The target is a DUF600 domain-containing protein from Pseudoalteromonas.

Target sequence: MNMYTTIDAIPQQLGQYLYQYIDQAWFEAELILEQTETTYDCWAYYFPMEAPLEQIDISVSDDIAALFKLLYDHGINSQPEQWQRVIFNIKPSGQFSINFEKDNDDDVDA

Starting nanobody, numbered sequentially along its chain: QVQLQESGGGLVQAGGSLRLSCAASGSIISENVVGWYRQAPGKQREFVAISFLGLELYAGSVKGRFTISRDNAKNTVYLQMNSLEPEDTAVYYCNVFAGLTDYWGQGTQVTVSA

Modelled complex:
């Protein structure tokens, strides 16, 4: 039970979840939450060292999706854009990034 | 379909207390993320408090003054708000995140006068 977890501790929990699921050498993992109105998709995968072009799916528990949703909501409070997804990227070193995206930022008309 | 109904808002003097309630139409409170958000005039909606699996998170501005709780038998979430300040004035929204879907109440107004 973690009664006093702050929003800042969530990235560590996401990373620990992904790491414990992976049982071979790897170089990158991602967790994605994507919003369509009030509905979300959440999925994860990693790239194994021995097959770096292959994605191996990681099952995302409801608890992890909920924690990531909290980060997503907190990020929206900090920036008034209408974001569509958030991407958590982590490497075996523990180095991670969190990036917010929306489709129109990529100039989809081109 | 889940429907959420907030109650308990109103006008209160600074330093006072209020308790907000959120009743859910489905049996959805006990197993899911429940929370309170608020939106002040001219501002973005902000996170206030959340409860999930023994985890309780609070916005820094309300920590120590507000307490989220739930009564699973009544399918209800509460927000106890103590030591209220004028900056707490906002519409307060109940939220449940379940099955990768956000459910929102219609909101209840809280106004804190100086």
């Amino acid at each position: 039970m973690n009664m006093y977890t702050t929003i800042d501790a969530i990235p560590q929990q996401l990373g620990q979840y992904l790491y414990q699921y992976i049982d071979q050498a790897w170089f990158e993992a991602e967790l994605i939450l994507e919003q369509t109105e009030t509905t979300y998709d959440c999925w994860a995968y990693y790239f194994p060292m021995e097959a770096p072009l292959e994605q191996i799916d990681i099952s995302v528990s409801d608890d992890i999706a909920a924690l990531f949703k909290l980060l997503y909501d907190h990020g929206i409070n900090s920036q008034p854009e209408q974001w569509q997804r958030v991407i958590f990227n982590i490497k075996p070193s523990g180095q991670f990034s969190i990036n917010f995206e929306k489709d129109n930022d990529d100039d989809v008309d081109a | 379909q889940v429907q959420l109904q907030e109650s308990g808002g109103g006008l209160v003097q600074a330093g006072g207390s209020l308790r907000l309630s959120c009743a859910a139409s489905g049996s959805i409170i006990s197993e899911n993320v429940v929370g309170w958000y608020r939106q002040a005039p001219g501002k973005q909606r902000e996170f206030v408090a959340i409860s999930f699996l023994g985890l309780e998170l609070y916005a820094g501005s309300v920590k120590g003054r507000f307490t989220i709780s739930r009564d699973n038998a009544k399918n209800t979430v509460y927000l106890q708000m103590n030591s209220l300040e004028p900056e707490d004035t906002a519409v307060y929204y109940c939220n449940v995140f379940a099955g990768l879907t956000d459910y929102w109440g219609q909101g209840t107004q809280v106004t804190v006068s100086a």

All structures and outcomes here are computational predictions, judged at the binding interface, rather than measurements.

The first candidate makes two substitutions in the binder's CDR2, F52Y and L57V. Predicted affinity improves, and this becomes the working design. Tyr52 keeps phenylalanine's packing against target Asp63 and Ala66 and adds a hydrogen bond to Asp63, a natural partner for a hydroxyl. The shorter Val57 trades target Thr6 and Leu70 for Ile7, while binder Phe47 gains contact with target His74. The hydrogen bond plausibly helps, but the substitutions share the credit.

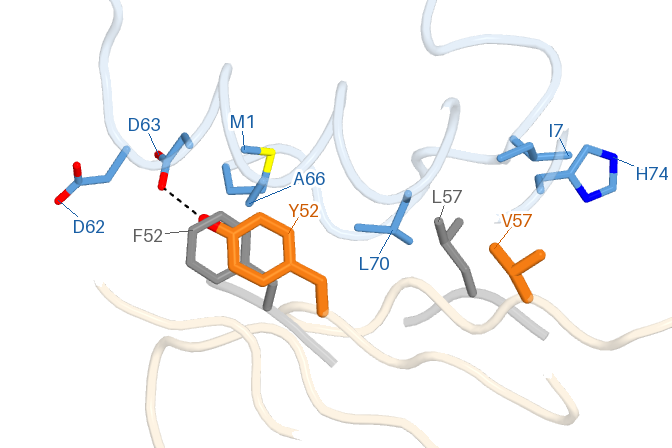
F52Y and L57V, with old side chains in gray, new ones in orange, and target residues including Ile7, Asp63, Ala66 and Leu70 in blue. These views use one predicted model apiece and draw its polar contacts as dashes; only those that persist from model to model count as bonds in the text.

When introduced together, I50K and D102Y severely impair predicted binding, leaving no reliable pose, and are dropped. Lysine puts a charge where Ile50 lay against target Leu70 and Asp73. In CDR3, tyrosine cannot reproduce Asp102's salt bridge to target Lys69. Either could be responsible.

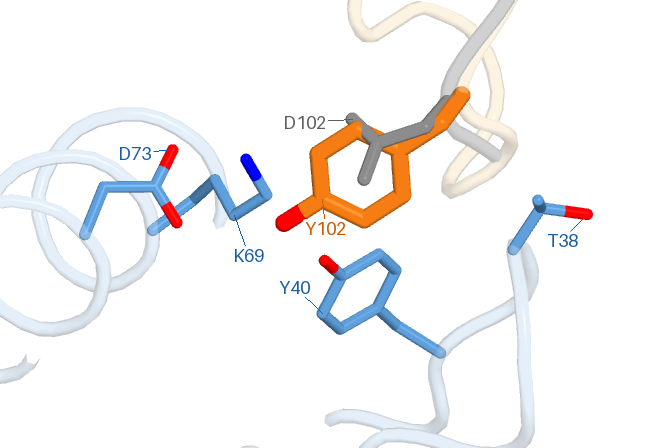
D102Y overlaid on the earlier pose, near target Thr38, Tyr40 and Lys69.

Once L53R is in place, the binder is predicted to hold the target more tightly. Leu53, in CDR2, had no consistent partner, whereas the long, positively charged arginine forms a salt bridge with target Asp63. That pairing probably explains the gain, and Arg53 joins the working design.

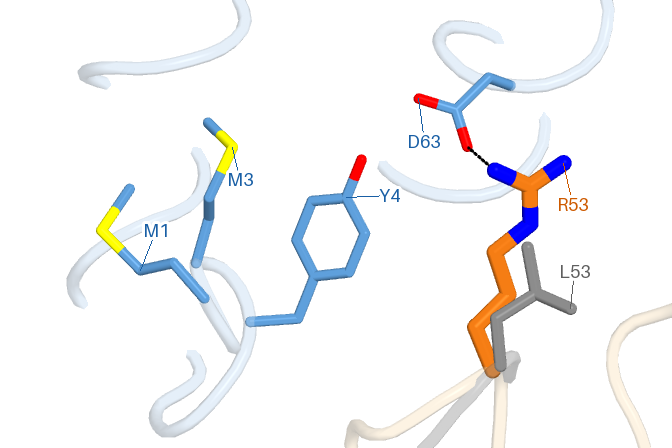
L53R beside target Met1, Met3, Tyr4 and Asp63.

Next come I50L, L55F and V57K, all in CDR2. Computed affinity rises, and all three are carried forward. Leu50 keeps the contact with target Leu70 and adds His74. Phe55 retains target Thr5, Thr6 and Leu70 while exchanging Tyr4 and Ile10 for Ile7. Lys57 rests on target His74 alone, where valine also reached Ile7 and Leu70.

Elsewhere, binder Val33 shifts from target Ala66 to Leu70, binder Tyr52 also picks up Leu70, and binder Phe97 meets Ala66. Framework residues Tyr37 and Phe47 lose their respective hydrogen bonds to target Asp73 and Asn77. Better nonpolar packing may outweigh those losses.

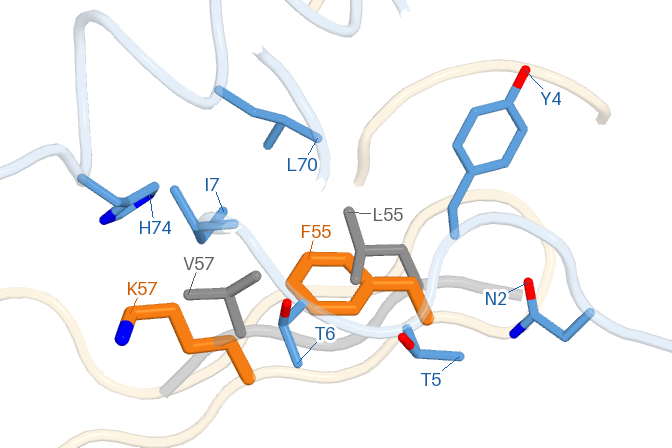
L55F and V57K with target Thr5, Thr6, Ile7, Leu70 and His74.

Introduced on its own, F55Q greatly weakens modelled binding, and no dependable complex emerges. Phe55 spreads its ring across target Thr5, Thr6, Ile7 and Leu70, a patch that a flexible, polar glutamine probably covers poorly. The phenylalanine stays.

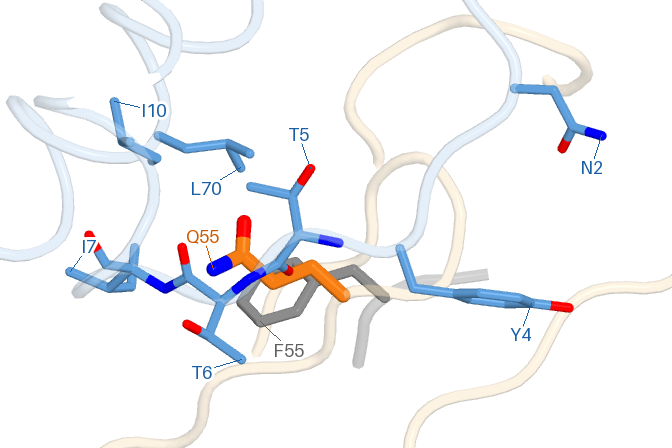
F55Q among target Thr5, Thr6, Ile7 and Leu70.

With T101L in CDR3, the binder is expected to bind far more loosely, and its placement becomes uncertain. Thr101 only grazes target Thr38 and Thr39, so its contacts don't explain the loss. The threonine, which may help shape the loop, is retained.

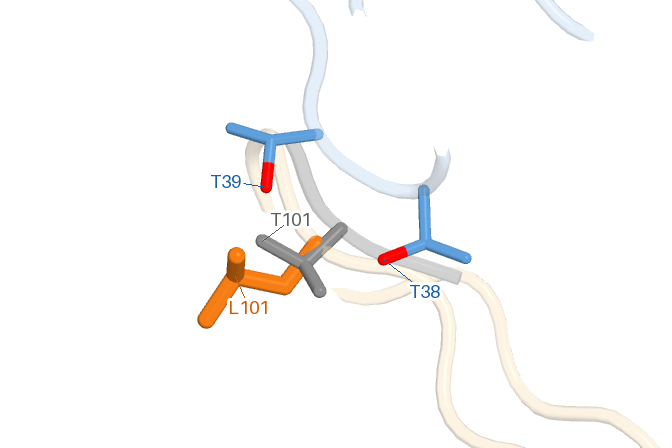
T101L on the earlier pose, beside target Thr38 and Thr39.

Another CDR3 candidate carries F97M. Predicted affinity falls sharply, with no trustworthy pose to inspect. Phe97 sits against target Tyr40, Ala66 and Lys69, spanning a strand and a helix. Methionine is also hydrophobic, which suggests that the ring's flat, rigid shape matters. The working design keeps Phe97.

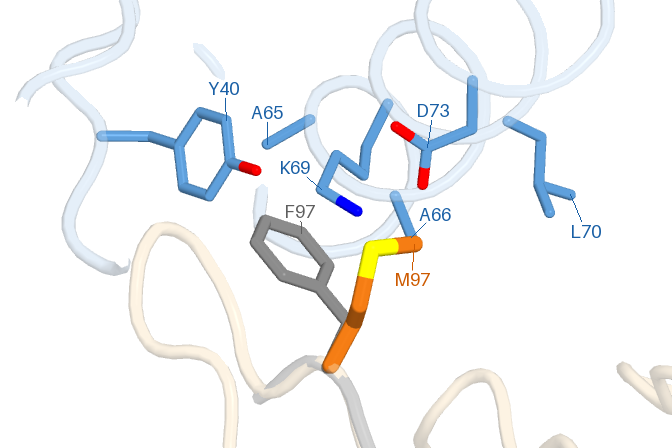
F97M overlaid on the earlier pose, among target Tyr40, Ala66 and Lys69.

Putting G54I and F97L into the binder badly damages predicted binding and leaves the complex unresolved. Leucine again removes the ring facing target Tyr40. Gly54 has no lasting target contact, but a branched isoleucine could strain the CDR2 backbone. The effects can't be separated, and neither substitution is kept.

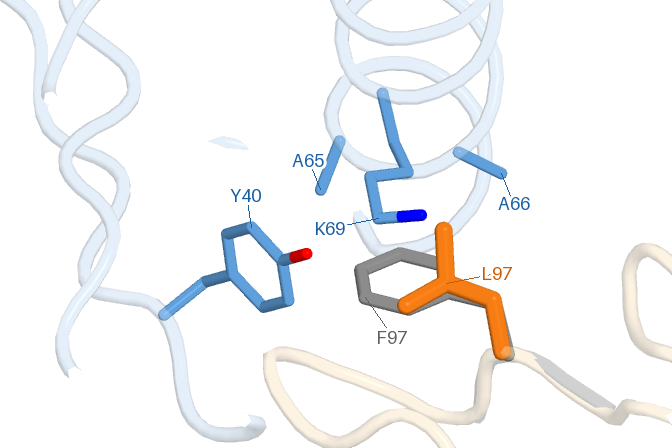
F97L on the earlier pose, with target Tyr40, Ala65, Ala66 and Lys69.

Once V33A, L50V and L100M are made, the modelled grip loosens. In CDR1, Ala33 only brushes target Leu70, where valine packed, and Val50 loses Leu70 while keeping target His74. In CDR3, Met100 preserves leucine's backbone hydrogen bond and packing with target Tyr40 and extends to Asp41, Cys42 and Ala65. Binder Lys57 gains a hydrogen bond to the target's His74 backbone, but binder Asp102 stops packing against Tyr40. Thinner coverage of Leu70 may cost more than the additions return, and the candidate is set aside.

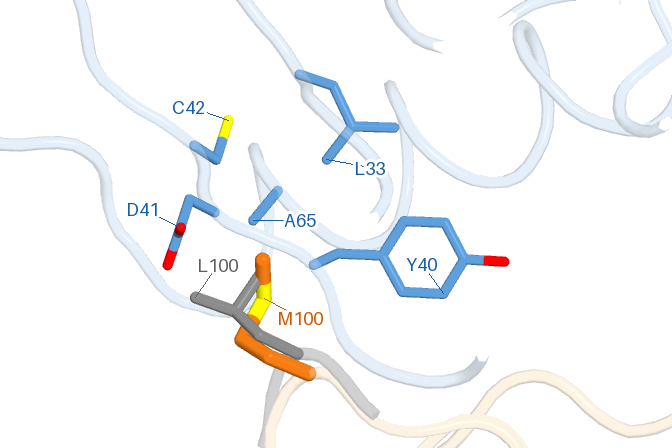
L100M near target Tyr40, Asp41, Cys42 and Ala65.

L100F is tried alone. Computed affinity drops steeply, so Leu100 remains. The backbone hydrogen bond to target Tyr40 survives, but the new ring lies against target Cys42 and Ala65 and gives up leucine's packing with Tyr40. Those new contacts appear to be a poor exchange.

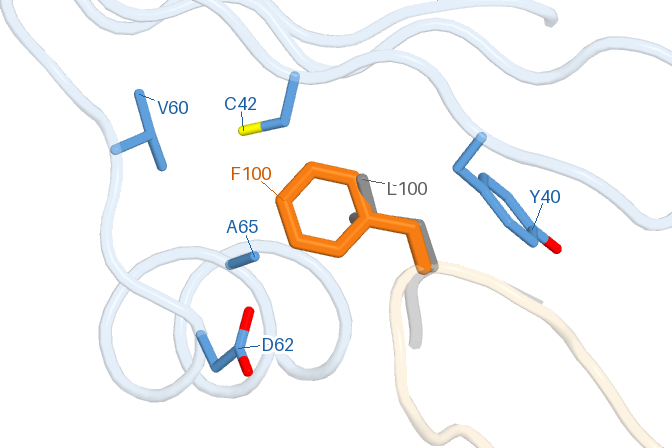
L100F with target Tyr40, Cys42 and Ala65.

When applied to the working design, the reversion R53L strongly impairs predicted binding and is discarded. It removes the salt bridge to target Asp63, and no convincing pose remains. Earlier designs docked with Leu53, so the remodelled CDR2 may depend more heavily on arginine.

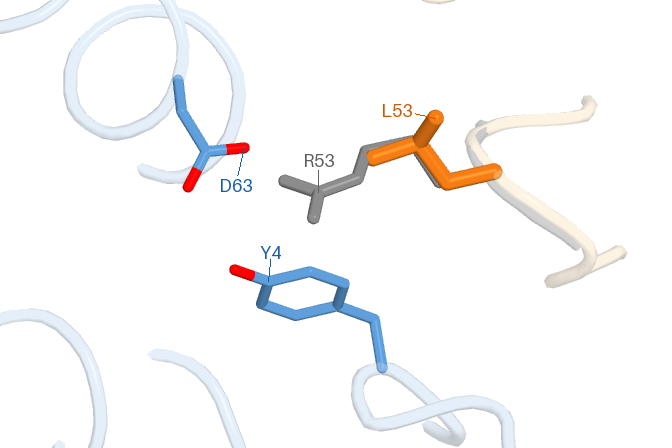
R53L overlaid on the earlier pose, beside target Tyr4 and Asp63.

With R53P instead, the binder is predicted to attach much more weakly, in no clear orientation. Proline may distort the loop, but like leucine it cannot pair with target Asp63, the simplest explanation for both results. Arg53 stays.

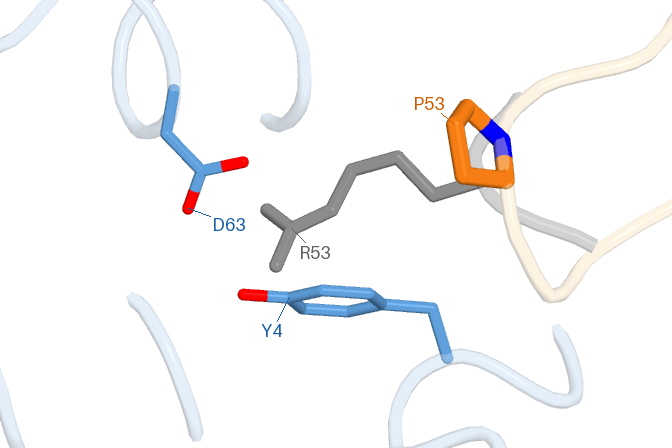
R53P on the earlier pose, near target Tyr4 and Asp63.

The next candidate combines K57R and F97R. Modelled affinity is far lower, the pose is uncertain, and both are dropped. Arg57 conserves the charge of the lysine that lay against target His74, while Arg97 replaces a ring with a positive charge near target Lys69. The latter looks more disruptive, though this pair doesn't isolate it.

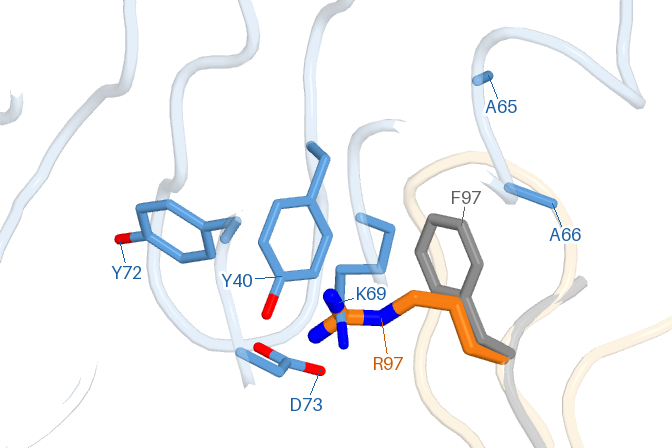
F97R overlaid on the earlier pose, with target Tyr40, Ala66, Lys69 and Asp73.

Introducing V33L and F55L has essentially no effect on predicted binding. Leu33 meets target Leu70 as valine did. Leu55 holds target Thr5 and Thr6 but loses Ile7 and Leu70, and binder Asp102 gains packing against target Thr38. These hydrophobic replacements seem tolerable together, but the working design is unchanged.

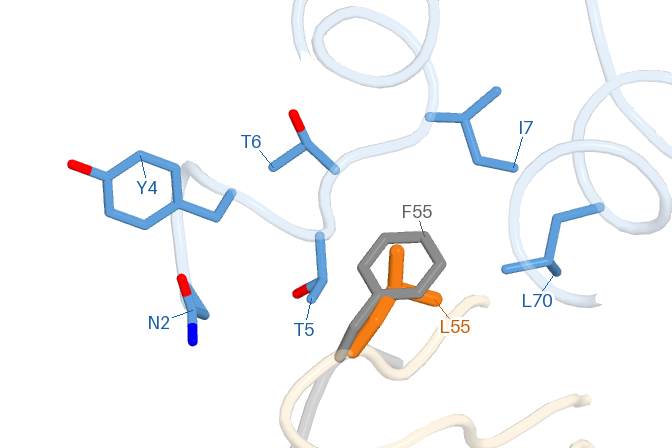
F55L among target Thr5, Thr6, Ile7 and Leu70.

Once it carries V33M, L100Y and T101I, the binder is expected to hold far less tightly, and it can't be placed reliably. Met33 lengthens the side chain facing target Leu70, and Ile101 removes a hydroxyl near target Thr38 and Thr39. Tyr100 may disturb packing against target Tyr40 as phenylalanine did, but the cause is unresolved. None is kept.

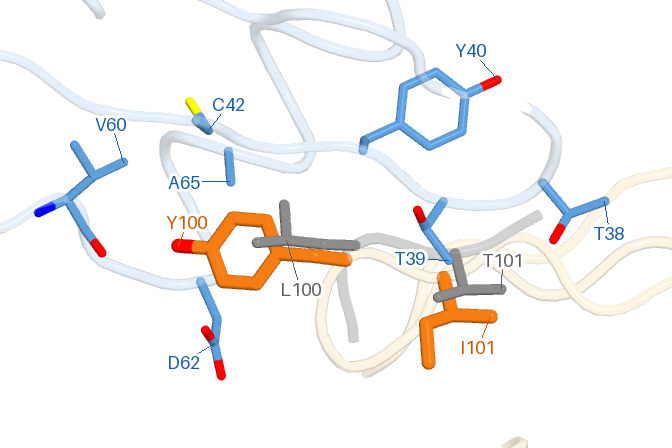
L100Y and T101I near target Thr38, Thr39, Tyr40 and Cys42.

R53L is then paired with F55A. Predicted affinity plunges, without a credible complex, and the pair is rejected. Besides the lost salt bridge to target Asp63, alanine is probably too small to cover target Thr5 through Ile7. R53L already does severe harm alone, so alanine's share is unknown.

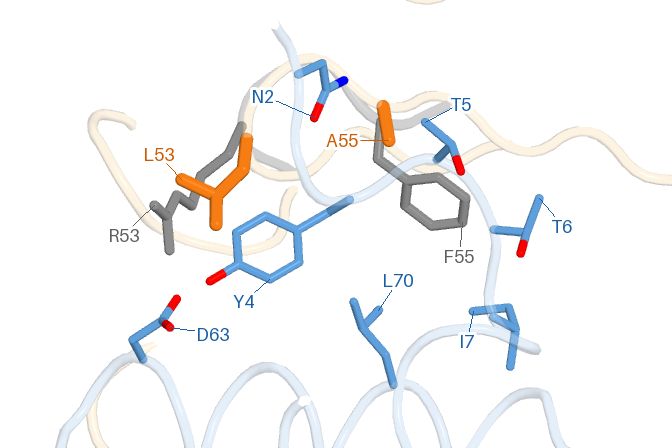
R53L and F55A on the earlier pose, with target Thr5, Ile7, Asp63 and Leu70.

When Y52L enters the binder, computed binding suffers greatly and the pose becomes unreliable. Tyr52 hydrogen bonds to target Asp63 while lying against Ala66, Leu67 and Leu70. Leucine offers neither the hydroxyl nor the broad ring, and both may matter. Tyrosine is retained.

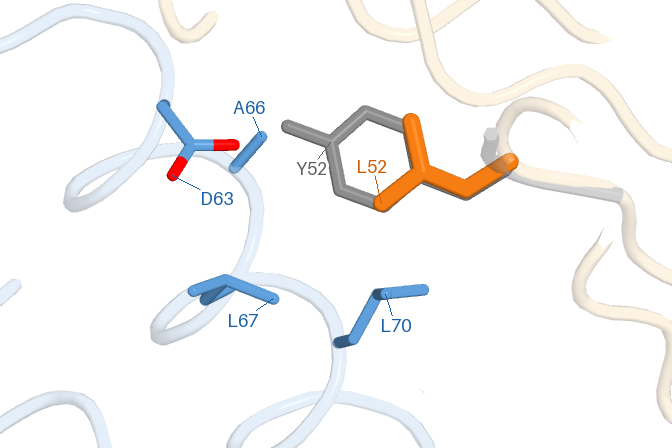
Y52L overlaid on the earlier pose, beside target Asp63, Ala66, Leu67 and Leu70.

With K57L and L100I installed, predicted binding is much looser, with no settled pose. Leu57 removes the long, charged side chain beside target His74. Ile100 branches closer to the backbone than leucine, which could disturb the backbone pairing with target Tyr40. Either might be at fault, and neither goes forward.

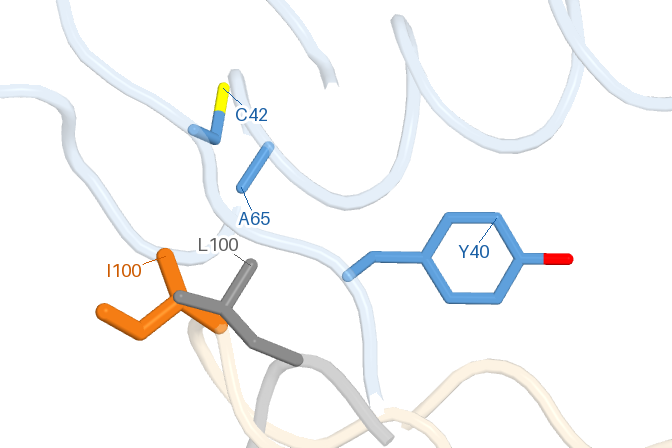
L100I beside target Tyr40, Cys42 and Ala65.

Y52F, R53L and F55A arrive together in CDR2. Modelled affinity declines drastically, and no well-defined complex forms. The candidate strips away both the hydrogen bond and the salt bridge to target Asp63, along with the ring covering target Thr5 through Ile7. Their separate costs are unclear, and the working design stands.

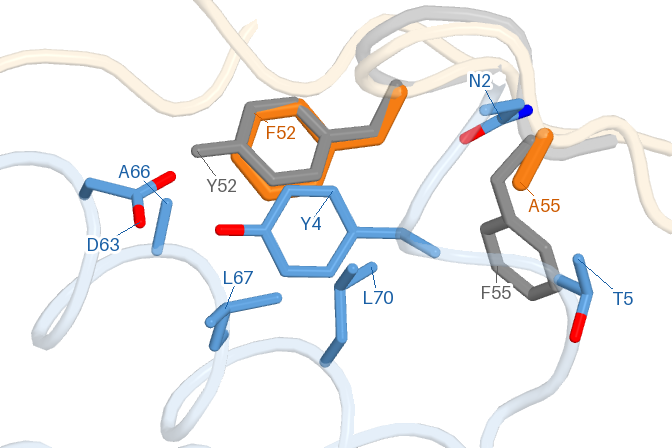
Y52F and F55A on the earlier pose, with target Thr5, Asp63, Ala66 and Leu70.

The best design overall is the fourth candidate. It differs from the start by I50L, F52Y, L53R, L55F and L57K, has a confidently modelled interface, and is predicted to bind far better.

Final sequence: QVQLQESGGGLVQAGGSLRLSCAASGSIISENVVGWYRQAPGKQREFVALSYRGFEKYAGSVKGRFTISRDNAKNTVYLQMNSLEPEDTAVYYCNVFAGLTDYWGQGTQVTVSA

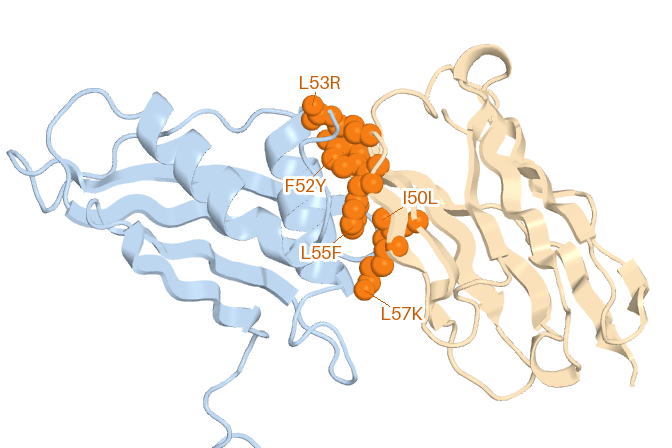
The final complex, with the target in pale blue, the binder in pale orange, and side chains that differ from the start as orange spheres.

The predictions favor a binder that meets target Asp63 with a hydrogen-bonding Tyr52 and a positively charged Arg53. They also favor generous nonpolar coverage of target Leu70, supplied by binder Val33, Leu50, Tyr52 and Phe55. Position 55 also covers the target's N-terminal stretch and suits a large hydrophobic residue, with leucine tolerated alongside Leu33. Binder Phe47, Leu50 and Lys57 gather around target His74.

In CDR3, the predictions favor the original residues. Aromatic Phe97 spans target Tyr40, Ala66 and Lys69. Binder Leu100 and Asp102 make backbone hydrogen bonds to target Tyr40 and Thr38, respectively, and the acidic Asp102 pairs with target Lys69.

The clearest things to avoid in the binder are leucine at 52, losing the charge at 53, polar glutamine at 55, giving up the ring at 97, phenylalanine at 100 and leucine at 101. Shrinking positions 33 and 50, placing a charge at 50 and replacing Asp102 also look unfavorable, though that evidence comes only from combined substitutions.